Side-chain substitutions in a minibinder against FMN reductase

The target was an FMN reductase from Pseudomonadota, an enzyme that reduces flavin mononucleotide. Its site consisted mostly of loops and faced two helices and a loop of an 89-residue minibinder.

Target sequence: MSRTLKVVALSGGPYRPSRTLVLTQALLAELARHLNIESRLIELTDIARPLGSALSRAELSAEVEAQLQAIENADLLIVASPVYRGSYPGLLKHLFDLVDLNALIDTPVLLAATGGSERHALVLDHQLRPLFSFFQALTLPIGVYASEADFANYQITSEPLKARIRLAAERAVPLFGAHSKQLLKTA

Starting binder sequence: NKRVEEAKKKVAKDGEELLNVMKEKVKAEGGPKSEEGKEEADKKFLEYLGNVFPEFDQQHLEDFTREEVAQVKAYMKELAAELLEKFKQ

Predicted structure:
């Protein structure tokens, strides 16, 4: 059995350029240093219009449907969201309104967020985590919050943020030890 | 107004950072090779610049009055012309 983990990383910002995307990429890159992964990066920007115009999953294009299926089949899901109006963007919620109710049971989820200031750091626990608790997902206790001050020229420049990213990736490893290389028994 | 001036400084910083990134991308690609290529680069820059204010509004203007938001938005429109000129240089 391969120990390659399917990691799906969702950048929840609807605009380019995106600091949320930069954070998402950094998390994915750091995880790849610690785990044997097959990765998929989903940018909400790429699917925003067909997603936003759909009232039901049947209305989705094959391209958007494939992204939902990737999320539903992930071994680890990274969800990074900008803070809009004190919460996550409505389009991000709409995406998850279309995800199969049972698909994320026991799925490990690493939460991240970007905001304009430190004011909204608890968006991770008060807005994002309850969404994934509904899905019975296994959100990691650690999350990663970044403010605008952590970036320059759309690059991460904050050593504390870089250290937090490394810590988040390290904390993910034991959760997947049974699924990665040595400890997982075949079902 | 102190917080409007602070917000103007922040959105100007966002605009300048976009300028830096987009100029480096054009430089890395060897520069535009025709008037059509130059126009396309300018159009792309303006498109991305147009995204700066909506995202800034979502993340930085939470407690601002309508008048304060309008002042920052007006400033960004004025700044956009300046940033485009810098991009073309």

At this site the target offered positive charges (R19, R85, R119), a negative charge (E148), rings to pack against (Y15, P17, Y84) and exposed backbone. All structures and changes in binding described here were predicted, and none was measured. Each mutant was made from the best design so far, called the parent, and compared with it. Substituted positions always belong to the binder.

The first mutant changed H to D at position 60, where the histidine lay against target G116 and hydrogen-bonded to target E148. Predicted binding was much weaker. The aspartate put a negative charge beside that glutamate, probably turning an attraction into a repulsion.

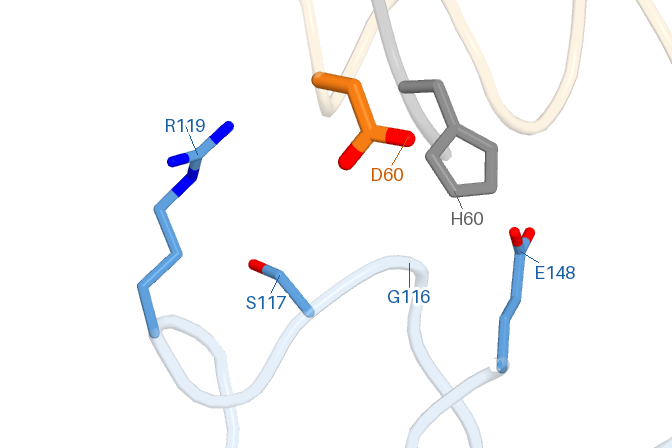
H to D at position 60 near target G116, S117, R119 and E148, with the old side chain gray, the new one orange and target residues blue. In every panel, a dashed line is a polar contact in that particular model; the text counts only contacts that most of the models share.

Next came P to H at position 54, in the second helix, where proline rested on target Y15. Predicted binding became much stronger, and this mutant became the parent. Histidine kept the packing and added a hydrogen bond to the tyrosine, while binder V52 gained contact with target P17. Removing a proline may also have steadied the helix.

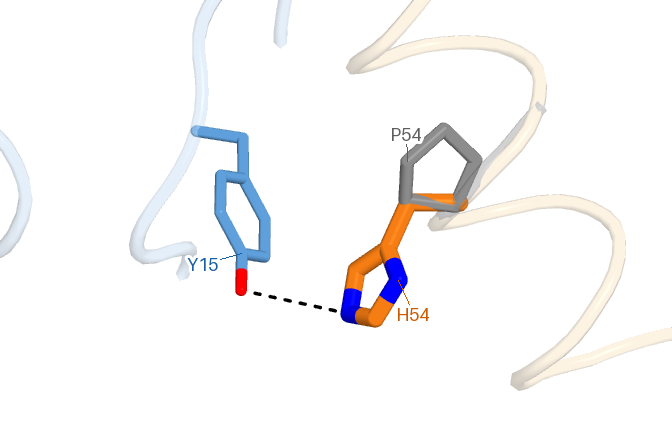
P to H at position 54, beside target Y15.

N to P at position 20 was paired with D to N at position 57. The asparagine had only grazed target N153, while the aspartate formed a salt bridge with target R85. The pair weakened predicted binding. Binder N57 still hydrogen-bonded to the arginine but lacked the charge. That loss, or a proline within the first helix, could have been responsible.

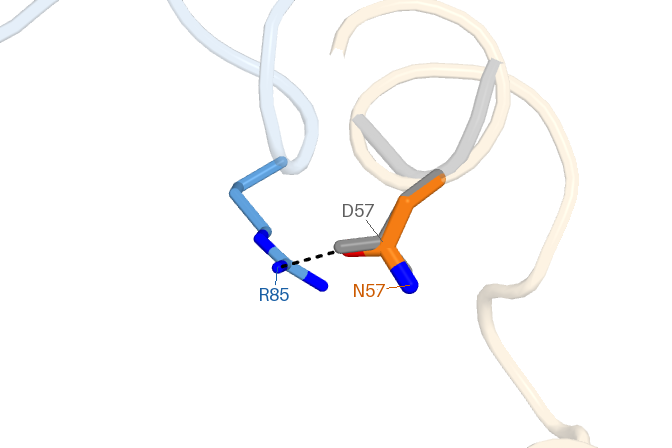
D to N at position 57, beside target R85.

Binder N51 touched target Y15 and hydrogen-bonded to the backbone of target R16. With N to L at position 51, predicted binding was far weaker. Leucine kept the tyrosine contact but could not make the hydrogen bond, which may have anchored this region, since binder Y48 also lost its packing.

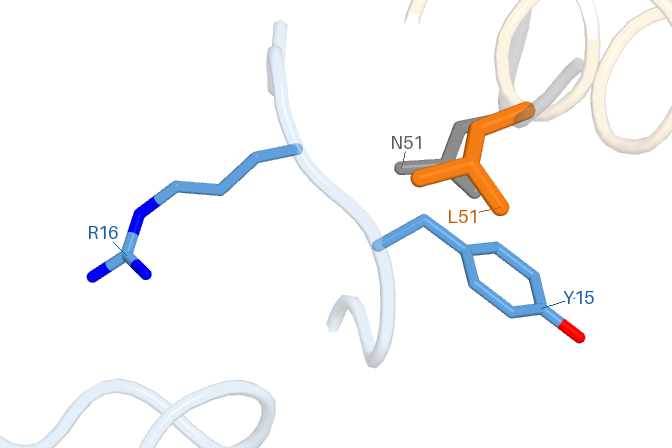
N to L at position 51, with target Y15 and R16.

Another mutant combined V to L at position 52 with E to Q at position 62. The valine sat against target P17, and the glutamate made a salt bridge to target R119 and a hydrogen bond to target H120. Predicted binding weakened sharply. Binder L52 merely brushed target Y154, as binder Q62 did target H120, so lost packing and lost charge were both plausible causes.

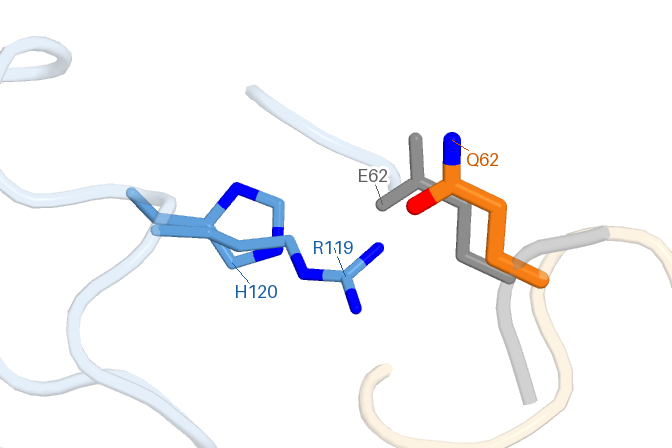
E to Q at position 62, with target R119 and H120.

D to N at position 14 came with H to N at position 60. The aspartate paired with target R19 but sat near the like charge of target E148, the histidine's hydrogen-bond partner. Predicted binding was stronger, and both substitutions passed into the parent. Both asparagines hydrogen-bonded to target E148, binder N14 also bonded to target R19, and binder K10 gained a salt bridge to target E148. Relief of repulsion was a likely contributor, though neither substitution was tested alone.

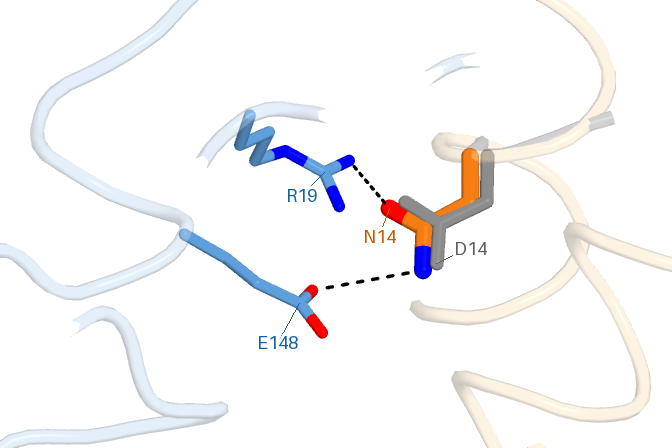
D to N at position 14, with target R19 and E148.

Y to R at position 48 replaced a ring that lay against target R16 and P17. Predicted binding was essentially unchanged, and the parent was kept. Arginine made the same contacts, suggesting that its long side chain could stand in for the ring.

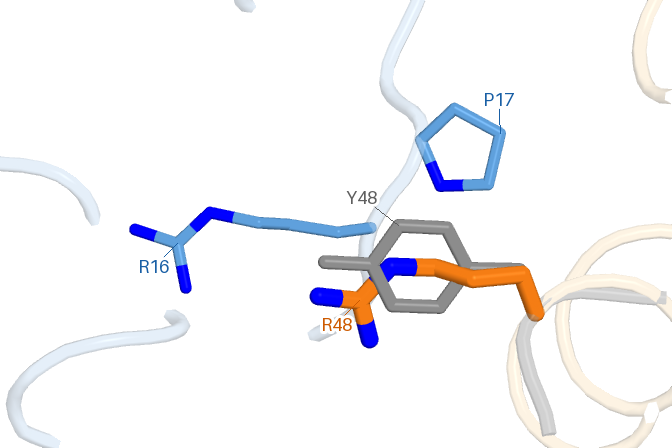
Y to R at position 48, with target R16 and P17.

N to Y at position 20 and E to Q at position 55 altered residues that hydrogen-bonded to target N153 and Y84, respectively. Together they left predicted binding about the same. Binder Y20 packed against target N153, while binder Q55 kept the bond to target Y84 and added one to the backbone of target P17. Position 55 apparently did not need a charge.

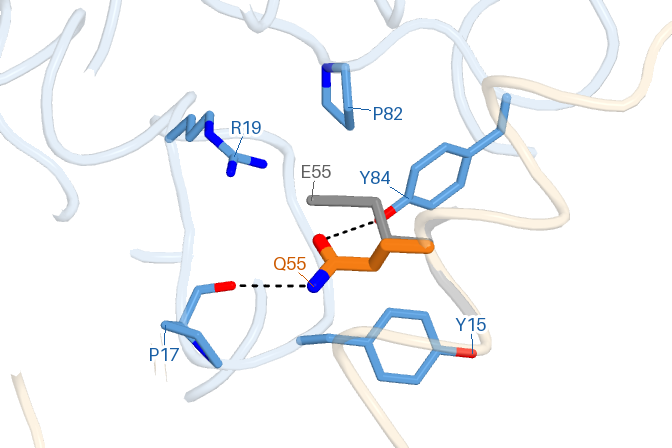
E to Q at position 55, with target Y15, P17, R19, P82 and Y84.

The next mutant carried L to Q at position 18 and Q to I at position 59. The leucine touched target P17, and the glutamine hydrogen-bonded to the backbone of target V83 and T114. Much weaker predicted binding followed. Both new residues kept their packing, but isoleucine made no hydrogen bonds. A nonpolar group against polar backbone may have been costly, although position 18 could have contributed.

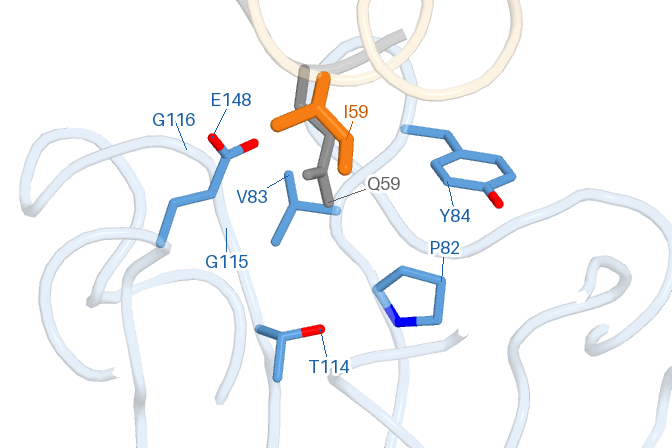
Q to I at position 59, among target residues including V83, Y84, T114 and G115.

Q to L at position 59 was then combined with E to R at position 62, replacing the same glutamine and the acidic partner of target R119. Predicted binding was far weaker. Leucine packed against target Y84 and G115 without the backbone bonds, and arginine scarcely reached target H120. Either the lost polarity or the reversed charge could explain the result.

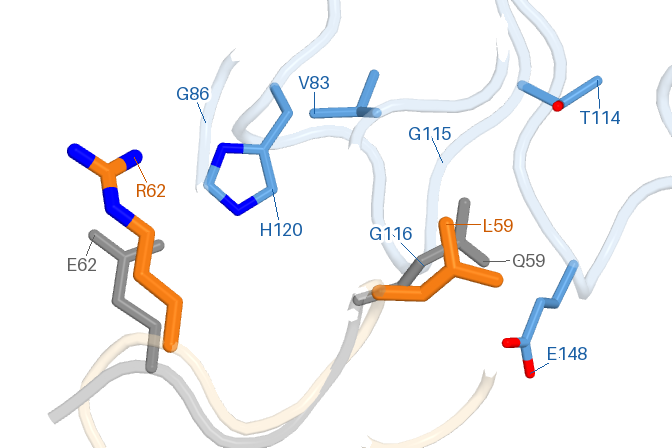
Q to L at position 59 and E to R at position 62, among target residues including V83, T114, G115 and H120.

N to G at position 51 removed the side chain that contacted target Y15 and the backbone of target R16. This made predicted binding weaker. Glycine hardly met the tyrosine, and binder V52 lost contact with target P17. Like leucine, glycine lacked the amide, pointing again to the value of its hydrogen bond.

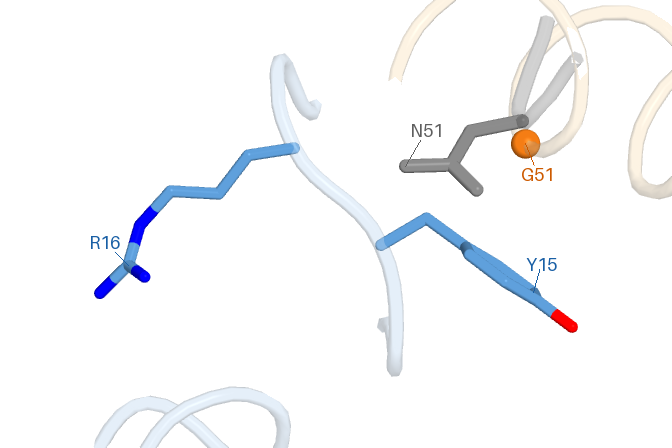
N to G at position 51, with target Y15 and R16.

N to I at position 20 replaced a hydrogen-bond partner of target N153. There was little change in predicted binding. Isoleucine made only glancing contact, while binder E17 gained a bond to the backbone of target N153. The original bond seemed dispensable or easily offset.

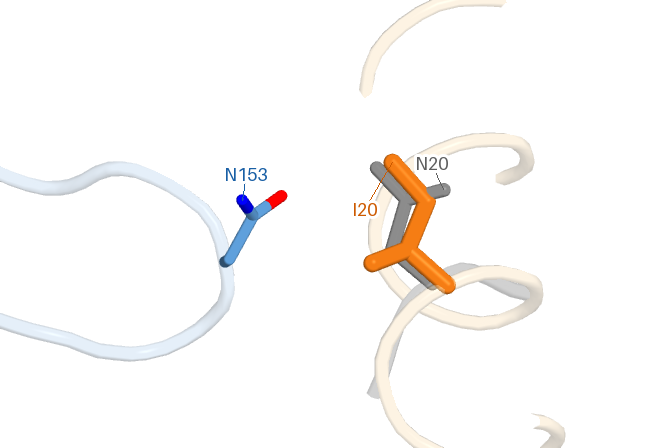
N to I at position 20, beside target N153.

E to L at position 17 and D to A at position 57 replaced the salt-bridge partners of target R19 and R85, respectively. The mutant showed much weaker predicted binding. Leucine still touched target N153, but alanine had no lasting contact. The lost bridges were likely suspects, though this mutant could not separate them.

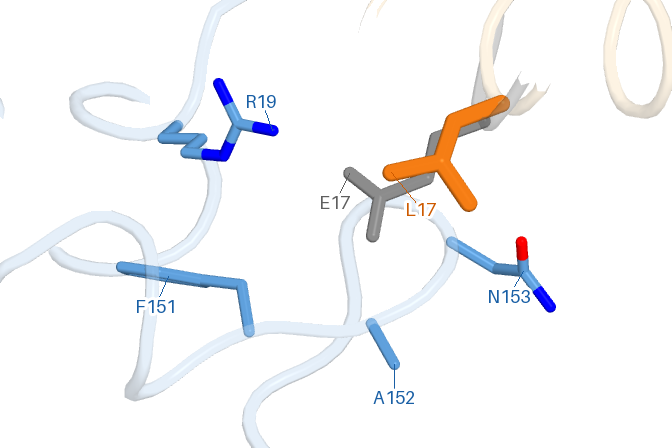
E to L at position 17, with target R19, F151, A152 and N153.

Binder N60 hydrogen-bonded to target E148. Changing N to I at position 60 gave weaker predicted binding. Isoleucine leaned on target G116 instead, and binder K10 and N14 each lost a hydrogen bond. As with aspartate, the position probably suffered from having no donor to offer the glutamate.

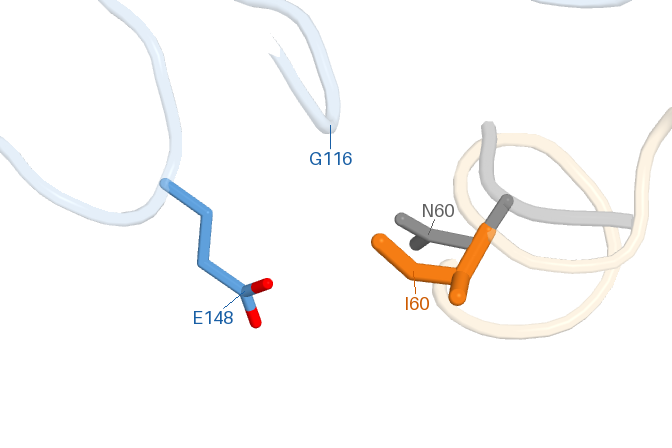
N to I at position 60, with target G116 and E148.

E to M at position 17 and E to D at position 62 changed the glutamates paired with target R19 and R119. Predicted binding held roughly steady. Methionine lost its salt bridge but stayed against target A152 and N153, while aspartate preserved the contacts with target R119 and H120. Charge thus appeared optional at position 17, casting more suspicion on the earlier alanine at position 57.

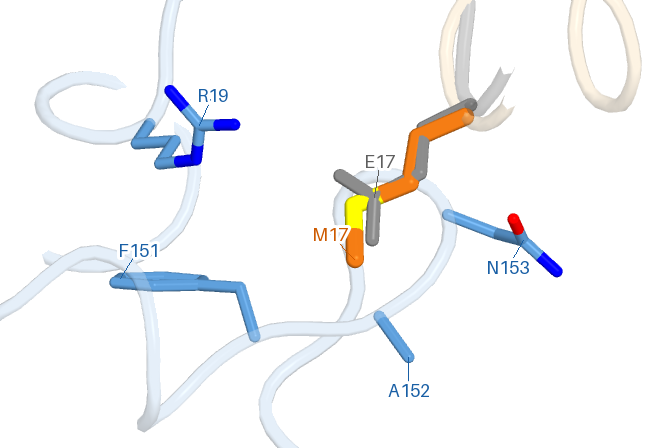
E to M at position 17, with target R19, F151, A152 and N153.

F to R at position 56 replaced a ring in only faint contact with target E148. Predicted binding came out weaker. Arginine formed a salt bridge to that glutamate, but binder K10 lost its own, along with a bond to the backbone of target G116. The new bridge seemingly just displaced existing interactions.

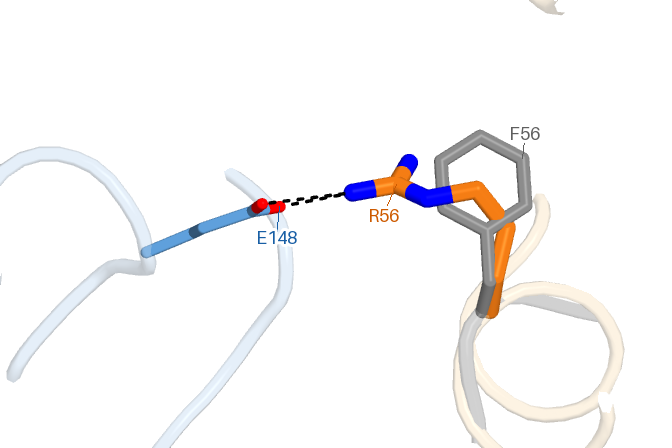
F to R at position 56, beside target E148.

Q to L at position 58 accompanied Q to E at position 59. The first glutamine lay against target Y84 and R85, and the second bonded to the backbone of target V83 and T114. Predicted binding stayed close to the parent's. Leucine preserved the contacts at position 58, but glutamate lost the backbone bonds and sat near target E148. The contacts did not explain this tolerance.

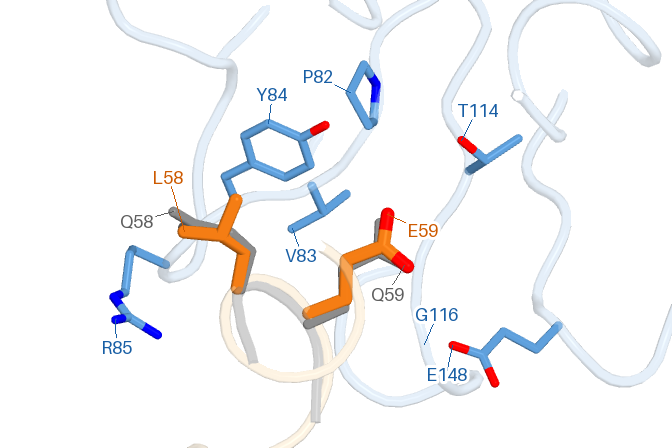
Q to L at position 58 and Q to E at position 59, among target residues including V83, Y84, R85, T114 and E148.

L to Y at position 18 enlarged a side chain resting on target P17. Predicted binding was neither clearly stronger nor weaker. Tyrosine kept the same contact, so its extra bulk appeared to add nothing.

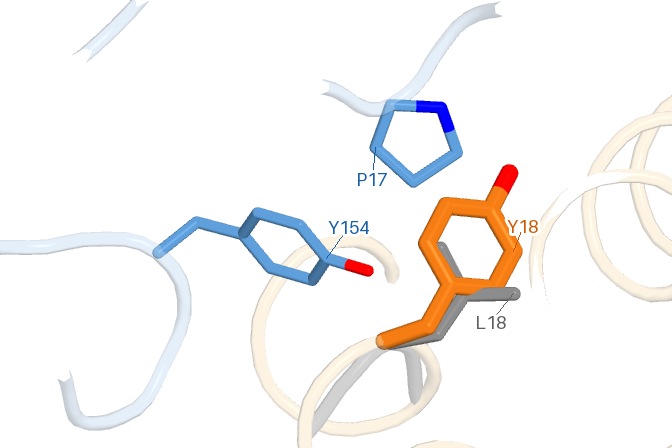
L to Y at position 18, with target P17 and Y154.

The best design carried P to H at position 54, D to N at position 14 and H to N at position 60. Its predicted binding was much stronger than that of the starting binder, and its interface was modelled with confidence.

Final binder sequence: NKRVEEAKKKVAKNGEELLNVMKEKVKAEGGPKSEEGKEEADKKFLEYLGNVFHEFDQQNLEDFTREEVAQVKAYMKELAAELLEKFKQ

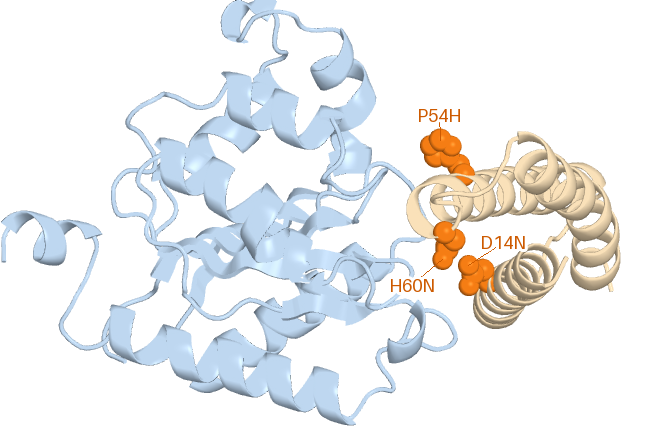
The final complex, with the target pale blue, the binder pale orange and the side chains that differ from the start as orange spheres.

For this target, the predictions favored a binder with histidine at position 54 against target Y15 and asparagine at position 51 reaching the backbone of target R16. Around target E148, they favored neutral hydrogen-bond donors at positions 14 and 60, alongside binder K10. Evidence from paired substitutions also supported acids at positions 57 and 62, facing target R85 and R119, and a polar side chain at position 59. Positions 17, 18, 20, 48, 55 and 58 accepted some alternatives without gain. The predictions argued against an acid or a hydrophobic residue at position 60, losing the amide at position 51, and adding a competing positive charge at position 56.